Researcher: The target is a flavodoxin-like domain-containing protein.

Target sequence: MKYAVRYASRGGNTRAVADEIAKKIDVKAERISEPLEEEVDVLFLGAGVWFASVTKDMKEYLAALDSGKIKQIVAFSTSGHLESAIKKITAAAKDKGIKVNEESFDLHLNMQGMTFFAPAGGDLTKEQINEVDAFVDKVLAKL

Starting binder: SEAEEILREIERAIEEYVGDPDDPDAQAFLRRVREYLARGKKVRFVEDGDNPAVYVDGDEPLQ

A model of the two together, with the target as the first chain:
């Protein structure tokens, strides 16, 4: 299996999730500005939710998805409690004829877990790491 | 008014980060904010560097 991890992240919360996924599958997470150099079996693709949408660079990336390079997408996101980014990723992949894994992951940020009391670009808590790791294990078990 | 100022800040941030002021999801979100304000709900816009958020009545984010 050839894996890749790509993300769009301004402040680092989505990057932190991407880095943990990448660690579990022994690859380097890269920003969506880094092209896929070769065909991948599974692309983990992640974005933050911004005003019920995604950022403009993620919109451009989704419009350029290449089914000739990507066999399957696994979506992940960070949000308050909306899955808008996962929905946009899923819809774009389906529009391009790319298989979307039924497992997706959203790291919920709420008042108790808001970055107001945590540094920007923040490290995941142990519990958050366990959630990401469990998600990756579920995805890998079903491949 | 404060409500008008908050709406302008949110509209600016949508244009800056989402990139398309006519994005249908962002416009639906903005309509929800206007509806809460019309009902007299308090709305706060918090634009930190990582996760800008809109809160209604203090504690629940809209996104």
């Amino acid at each position: 299996m050839k894996y890749a991890v790509r993300y769009a992240s301004r402040g680092g919360n989505t990057r932190a999730v991407a880095d943990e996924i990448a660690k579990k599958i022994d690859v380097k997470a890269e920003r969506i500005s880094e092209p896929l150099e070769e065909e991948v079996d599974v692309l983990f693709l992640g974005a933050g939710v911004w005003f019920a949408s995604v950022t403009k660079d993620m919109k451009e990336y989704l419009a350029a998805l290449d089914s000739g390079k990507i066999k399957q997408i696994v979506a992940f996101s960070t949000s308050g409690h909306l899955e808008s980014a996962i929905k946009k990723i899923t819809a774009a992949a389906k529009d391009k004829g790319i298989k979307v894994n039924e497992e997706s992951f959203d790291l919920h940020l709420n008042m108790q877990g808001m970055t107001f009391f945590a540094p920007a670009g923040g490290d995941l808590t142990k519990e958050q790491i366990n959630e990401v790791d469990a998600f990756v294990d579920k995805v890998l078990a079903k491949l | 008014s404060e409500a008008e100022e908050i709406l302008r800040e949110i509209e600016r941030a949508i244009e800056e980060y989402v990139g398309d002021p006519d994005d249908p999801d962002a416009q639906a979100f903005l309509r929800r904010v206007r509806e809460y304000l019309a009902r007299g709900k308090k709305v706060r816009f918090v634009e930190d560097g990582d996760n800008p958020a809109v809160y209604v009545d203090g504690d629940e984010p809209l996104q």

Modeller: All structures and outcomes here are computed predictions, not measurements.

Researcher: What verdict would you give I14L+V18W+Y55I+P61T for binding the target?

Modeller: Unfavourable; predicted binding goes down. In the starting binder, Ile14 rests on target Phe51, Val18 on target Trp50 and Ser53, and Tyr55 on target Met111. The candidate has no reliable pose, so crowding by the new tryptophan is only a guess. The starting design remains the template, the best so far.

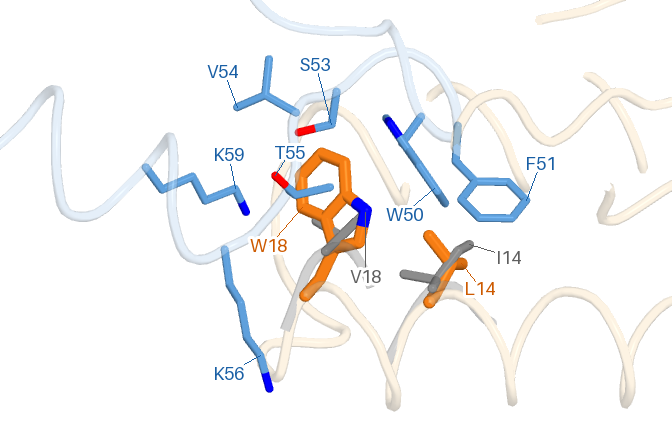
V18W+I14L overlaid on the earlier pose near target Trp50, Phe51 and Ser53, with old side chains gray, new ones orange and target residues blue. Only one of the repeated predictions is pictured each time, with dashes for its possible hydrogen bonds; a bond that most other predictions lack is treated as absent in the text.

Researcher: Would V18F+D59M hurt the binder's grip?

Modeller: Yes, it is predicted to weaken binding. Binder Val18 again becomes aromatic, and Asp59, which lies against target Met111, loses its charge. No dependable pose emerges, but the ring may be too large for the valine's place.

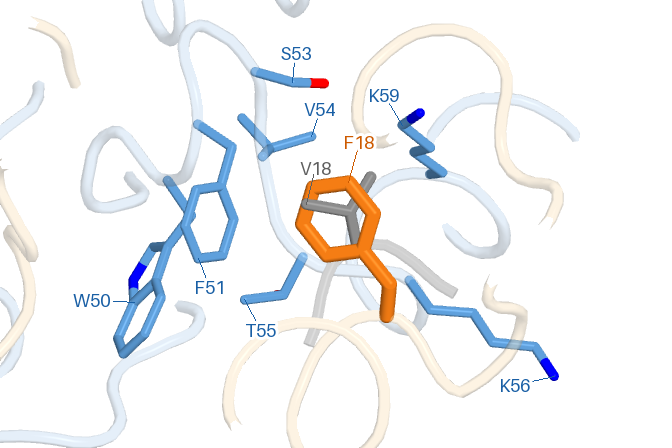
V18F near target Trp50, Ser53 and Lys59.

Researcher: Would F45L+L62I make the binder better?

Modeller: Probably not; predicted binding looks unchanged, so the template stays. Leucine at binder strand position 45 still meets target Phe51, suggesting that a smaller hydrophobic group can serve. Binder Leu62 only grazes the target, so Ile62 gives up little by losing touch.

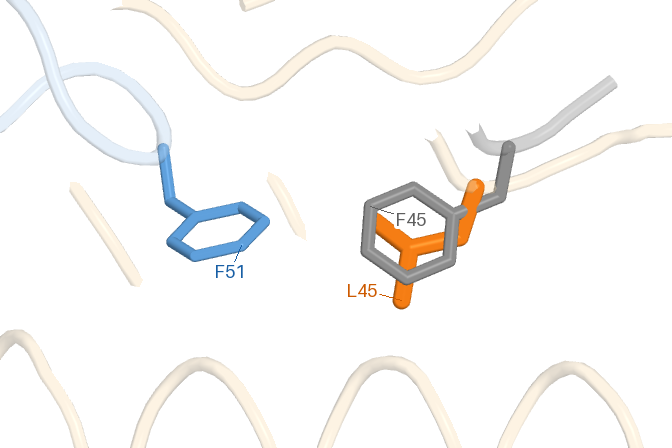
F45L beside target Phe51.

Researcher: What is your verdict on A13P+V54S?

Modeller: Unfavourable; modelled binding falls. Binder Ala13, in the first helix, touches target Phe51, while binder Val54 makes no lasting contact. The candidate cannot be placed confidently. Proline lacks a backbone amide hydrogen and may disrupt that helix.

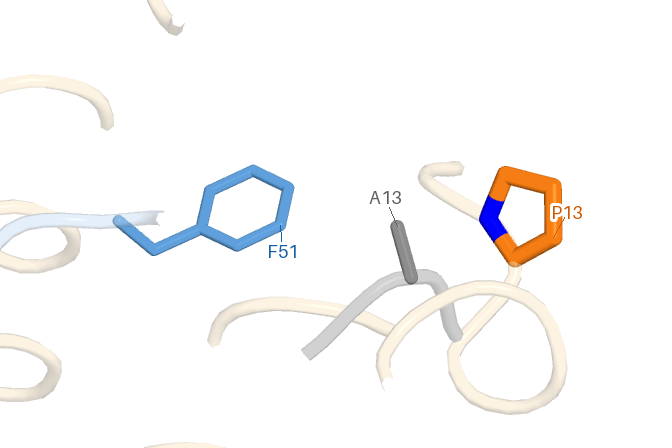
A13P overlaid on the earlier pose beside target Phe51.

Researcher: Would A26V+F29Y hurt the grip?

Modeller: No, it is predicted to improve it. In the binder's second helix, Tyr29 keeps the phenylalanine's packing against target Phe51 and Ala52, while Val26 brushes target Ser53 as well as Phe51. Elsewhere, binder Asp20 gains a salt bridge to target Lys59, so the benefit may be indirect. Both substitutions enter the template.

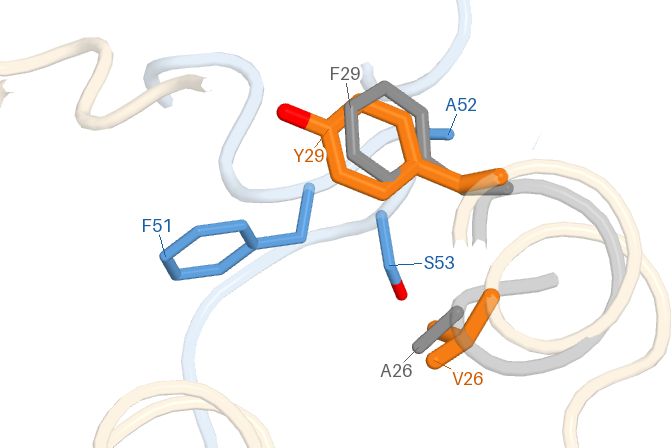
F29Y+A26V near target Phe51, Ala52 and Ser53.

Researcher: Would I14V+P52L make the binder better?

Modeller: Probably not; the prediction looks worse. Binder position 14 still touches target Phe51, and the loop's new Leu52 adds backbone hydrogen bonds to target Val49 and Phe51. However, binder Asn51 loses a hydrogen bond to target Thr78, and binder Gln63 loses those to target Val49 and Phe51, perhaps outweighing the gain.

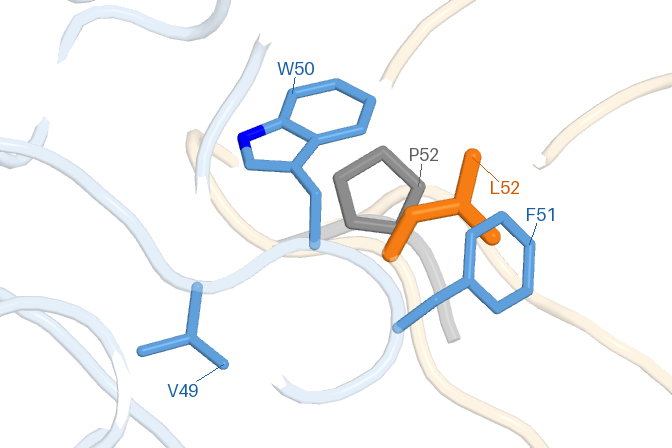
P52L beside target Val49, Trp50 and Phe51.

Researcher: How would you judge R44H+P52I+E60T+Q63N?

Modeller: Neutral; predicted binding is flat, and the template stays. Binder Ile52 gains the same backbone bonds as leucine, while the shorter Asn63 gives up the glutamine's hydrogen bonds. These effects may cancel. Binder positions 44 and 60 have little or no target contact either way.

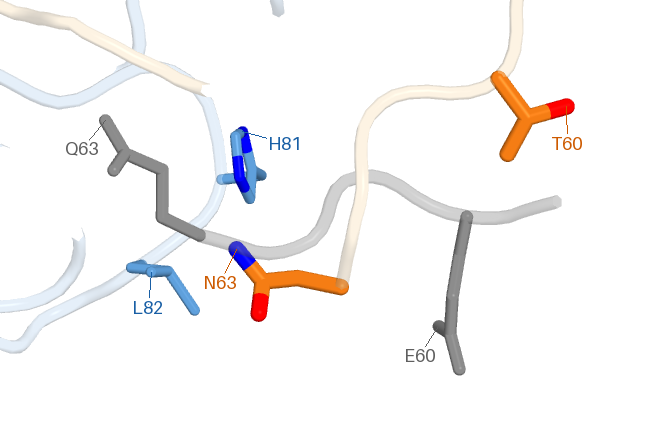
Q63N+E60T near target His81 and Leu82, with the old binder overlaid on the new pose.

Researcher: Would V18Y+F45K hurt the grip?

Modeller: Yes, predicted binding weakens greatly. Binder Val18 and Phe45 lie against target Trp50 and Phe51, respectively, and the candidate has no trustworthy pose. Tyrosine may crowd the first site, while lysine would bring charge to a hydrophobic contact.

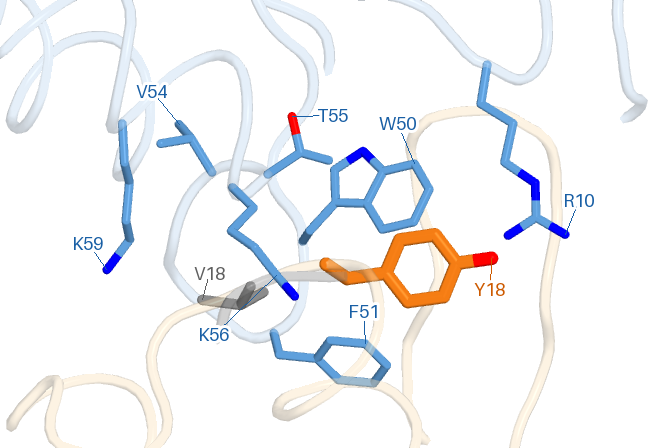
V18Y overlaid on the earlier pose near target Trp50, Phe51 and Lys59.

Researcher: Would I14A+Y17A+D48Q+A53Q make the binder better?

Modeller: Probably, yes; predicted binding improves. In the binder's first helix, Ala17 gives up the tyrosine's contacts with target Arg10 but keeps target Trp50 and adds Phe51, which binder Ala14 still touches. Smaller side chains may let the helix settle against these rings. Binder Gln48 makes no lasting contact and Gln53 only grazes target Gly80, though no substitution can be credited alone. All four join the template.

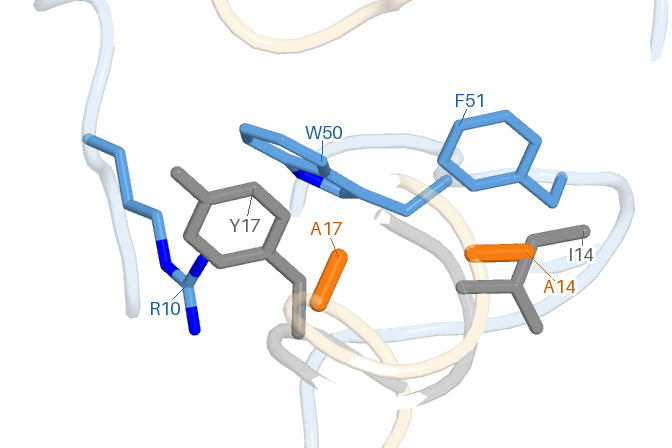
Y17A+I14A near target Arg10, Trp50 and Phe51.

Researcher: What verdict would you give D25P+F45W+Q48F+D50H?

Modeller: Strongly unfavourable; predicted binding drops sharply, with no reliable pose. In the template, Asp50 hydrogen-bonds to target Ser9, Thr14 and the backbone of the loop between them, a network histidine probably cannot reproduce. Proline also removes the charge that pairs binder Asp25 with target Lys88.

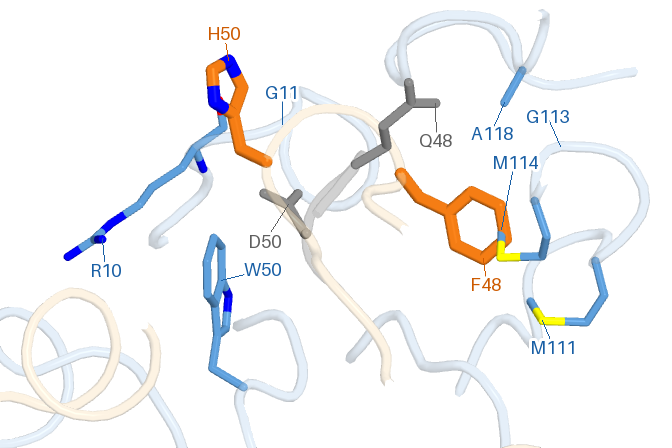
D50H+Q48F overlaid on the earlier pose near target Arg10, Gly11, Trp50 and Met114.

Researcher: Would Y29F+Q48R+N51H+Q63P hurt the grip?

Modeller: Yes, binding is expected to weaken. Binder Phe29 retains its packing and Arg48 reaches target Phe116, but binder His51 lacks the asparagine's hydrogen bonds to target Thr78. Neighbouring binder Asp50 also loses its backbone bond to target Val49, so a poorer loop fit is plausible.

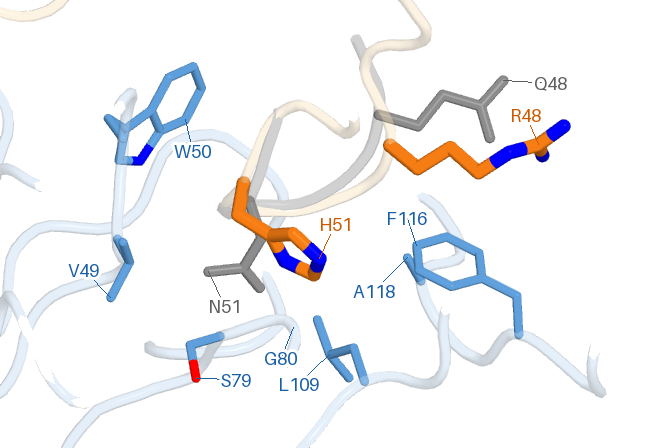
N51H+Q48R near target Ser79, Gly80, Leu109 and Phe116.

Researcher: Would D23Q+Y29M+R44K+Q48D improve the binder?

Modeller: Probably not; the prediction looks far worse. Binder Asp23 forms salt bridges with target Lys59 and Lys88, which neutral glutamine cannot make. Methionine at binder position 29 also removes a ring lying against target Phe51. Either could matter, but the pose is too uncertain to tell.

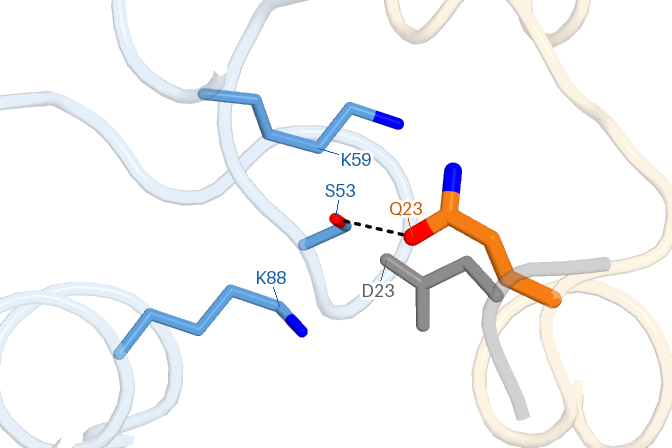
D23Q near target Ser53, Lys59 and Lys88.

Researcher: What is your verdict on D20E+R44A+G49M+D50Q?

Modeller: Very unfavourable; computed binding falls steeply. The pose shifts, and binder Gln50 touches target Gly11 and Asn13 without any of the aspartate's hydrogen bonds. That target loop seems to prefer a short carboxylate. Binder Glu20 also loses the salt bridge to target Lys59, despite keeping its charge.

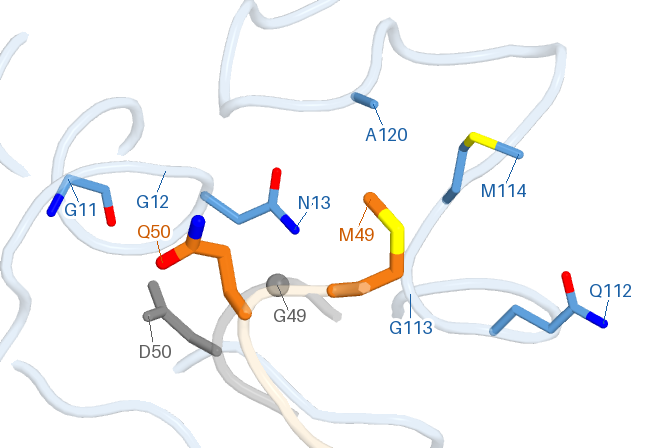
D50Q+G49M near target Gly11, Gly12 and Asn13.

Researcher: Would A14W+A17W hurt the grip?

Modeller: Yes, modelled binding is much weaker. Binder Trp14 still meets target Phe51, while binder Trp17 keeps target Trp50 and trades Phe51 for Arg10. Binder Val18 loses target Ser53 and Lys59, suggesting that the added bulk disturbs how the helix sits.

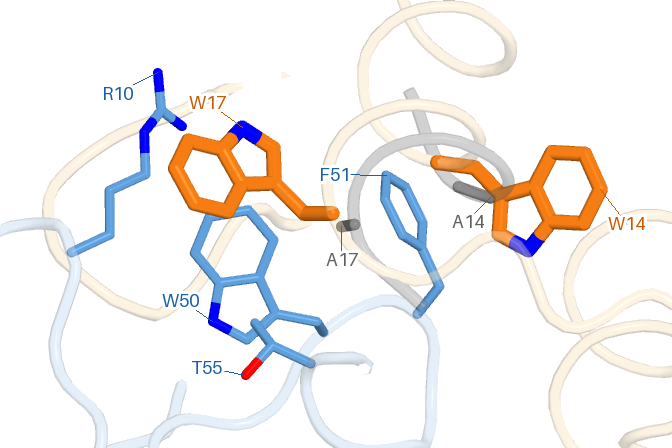
A17W+A14W near target Arg10, Trp50 and Phe51.

Researcher: Would Y29H+P52E make the binder better?

Modeller: Probably not; predicted binding looks worse. Both positions keep their packing partners, and binder Glu52 adds hydrogen bonds to the target backbone. Yet binder Phe45 loses target Phe51, and binder Asn51 loses a bond to target Thr78. More polar side chains may suit this aromatic patch poorly.

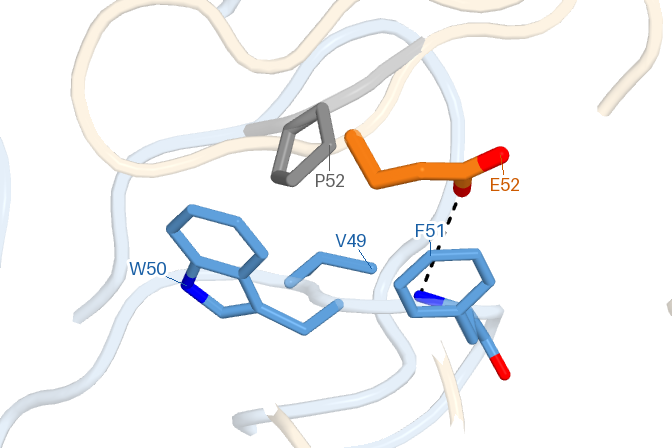
P52E beside target Val49, Trp50 and Phe51.

Researcher: How would you judge A14W+D25V+N51F+P52V?

Modeller: Unfavourable; predicted binding goes down. Binder Val25 loses the salt bridge to target Lys88, and phenylalanine at binder position 51 offers packing in place of hydrogen bonds to target Thr78. The pose shifts, with binder Ala17 leaving target Phe51 and binder Val18 leaving target Trp50, possibly because of the bulk at position 14.

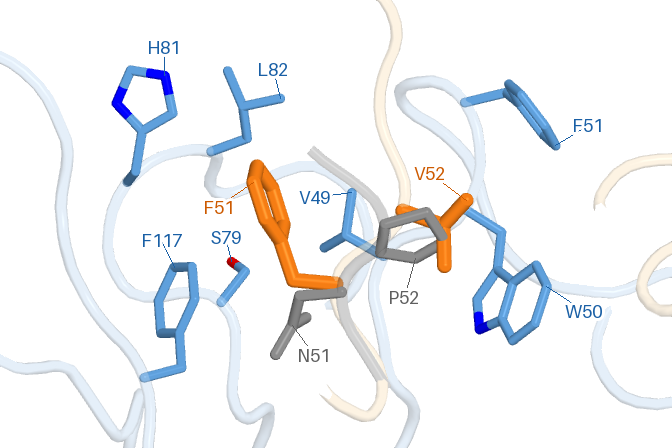
N51F+P52V near target Val49, Trp50, Ser79 and Leu82.

Researcher: Would A17E+N51W hurt the grip?

Modeller: Yes, it is predicted to weaken binding. Binder Glu17 gains a salt bridge to target Arg10 but loses target Phe51. Binder Trp51 lies against target Leu109, Met111 and Ala118 instead of bonding to Thr78. The new contacts apparently do not repay those losses.

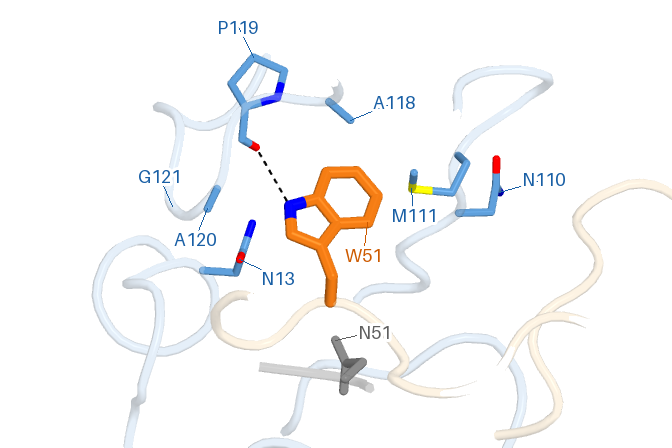
N51W near target Asn13, Met111 and Ala118.

Researcher: Which design is best overall?

Modeller: The template carrying I14A+Y17A+A26V+F29Y+D48Q+A53Q. Its predicted binding is far better than the starting design's, with moderate confidence in the interface.

Final binder: SEAEEILREIERAAEEAVGDPDDPDVQAYLRRVREYLARGKKVRFVEQGDNPQVYVDGDEPLQ

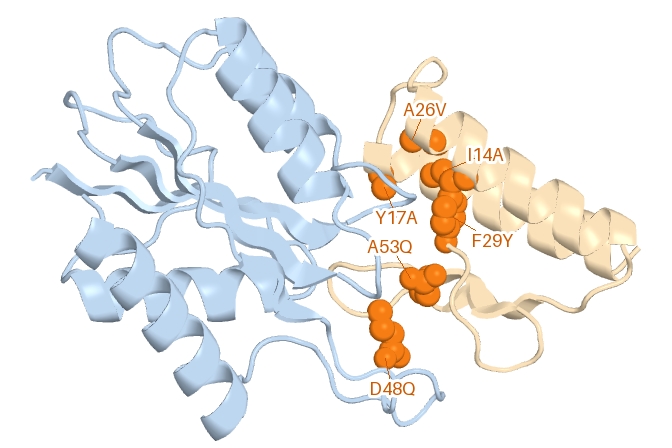
The final complex, with the target pale blue, the binder pale orange and side chains that differ from the start as orange spheres.

Researcher: What does this target want from a binder?

Modeller: Every candidate combines substitutions, so individual preferences are inferences. The predictions favour surrounding target Trp50 and Phe51 with small side chains on the binder's first helix (Ala13, Ala14, Ala17 and Val18), supported by binder Tyr29, Pro52 and a hydrophobic residue at 45.

They also favour short polar side chains in the binder's loop: Asp50 for the target stretch from Ser9 to Thr14, and Asn51 for target Thr78. Binder aspartates at 20, 23 and 25 supply negative charge for target Lys59 and Lys88.

The changes to avoid in the binder are aromatic bulk at 14, 18 or 51, tryptophan at 17, proline at helical positions 13 or 25, lysine at 45, and replacement of those aspartates, especially Asp50.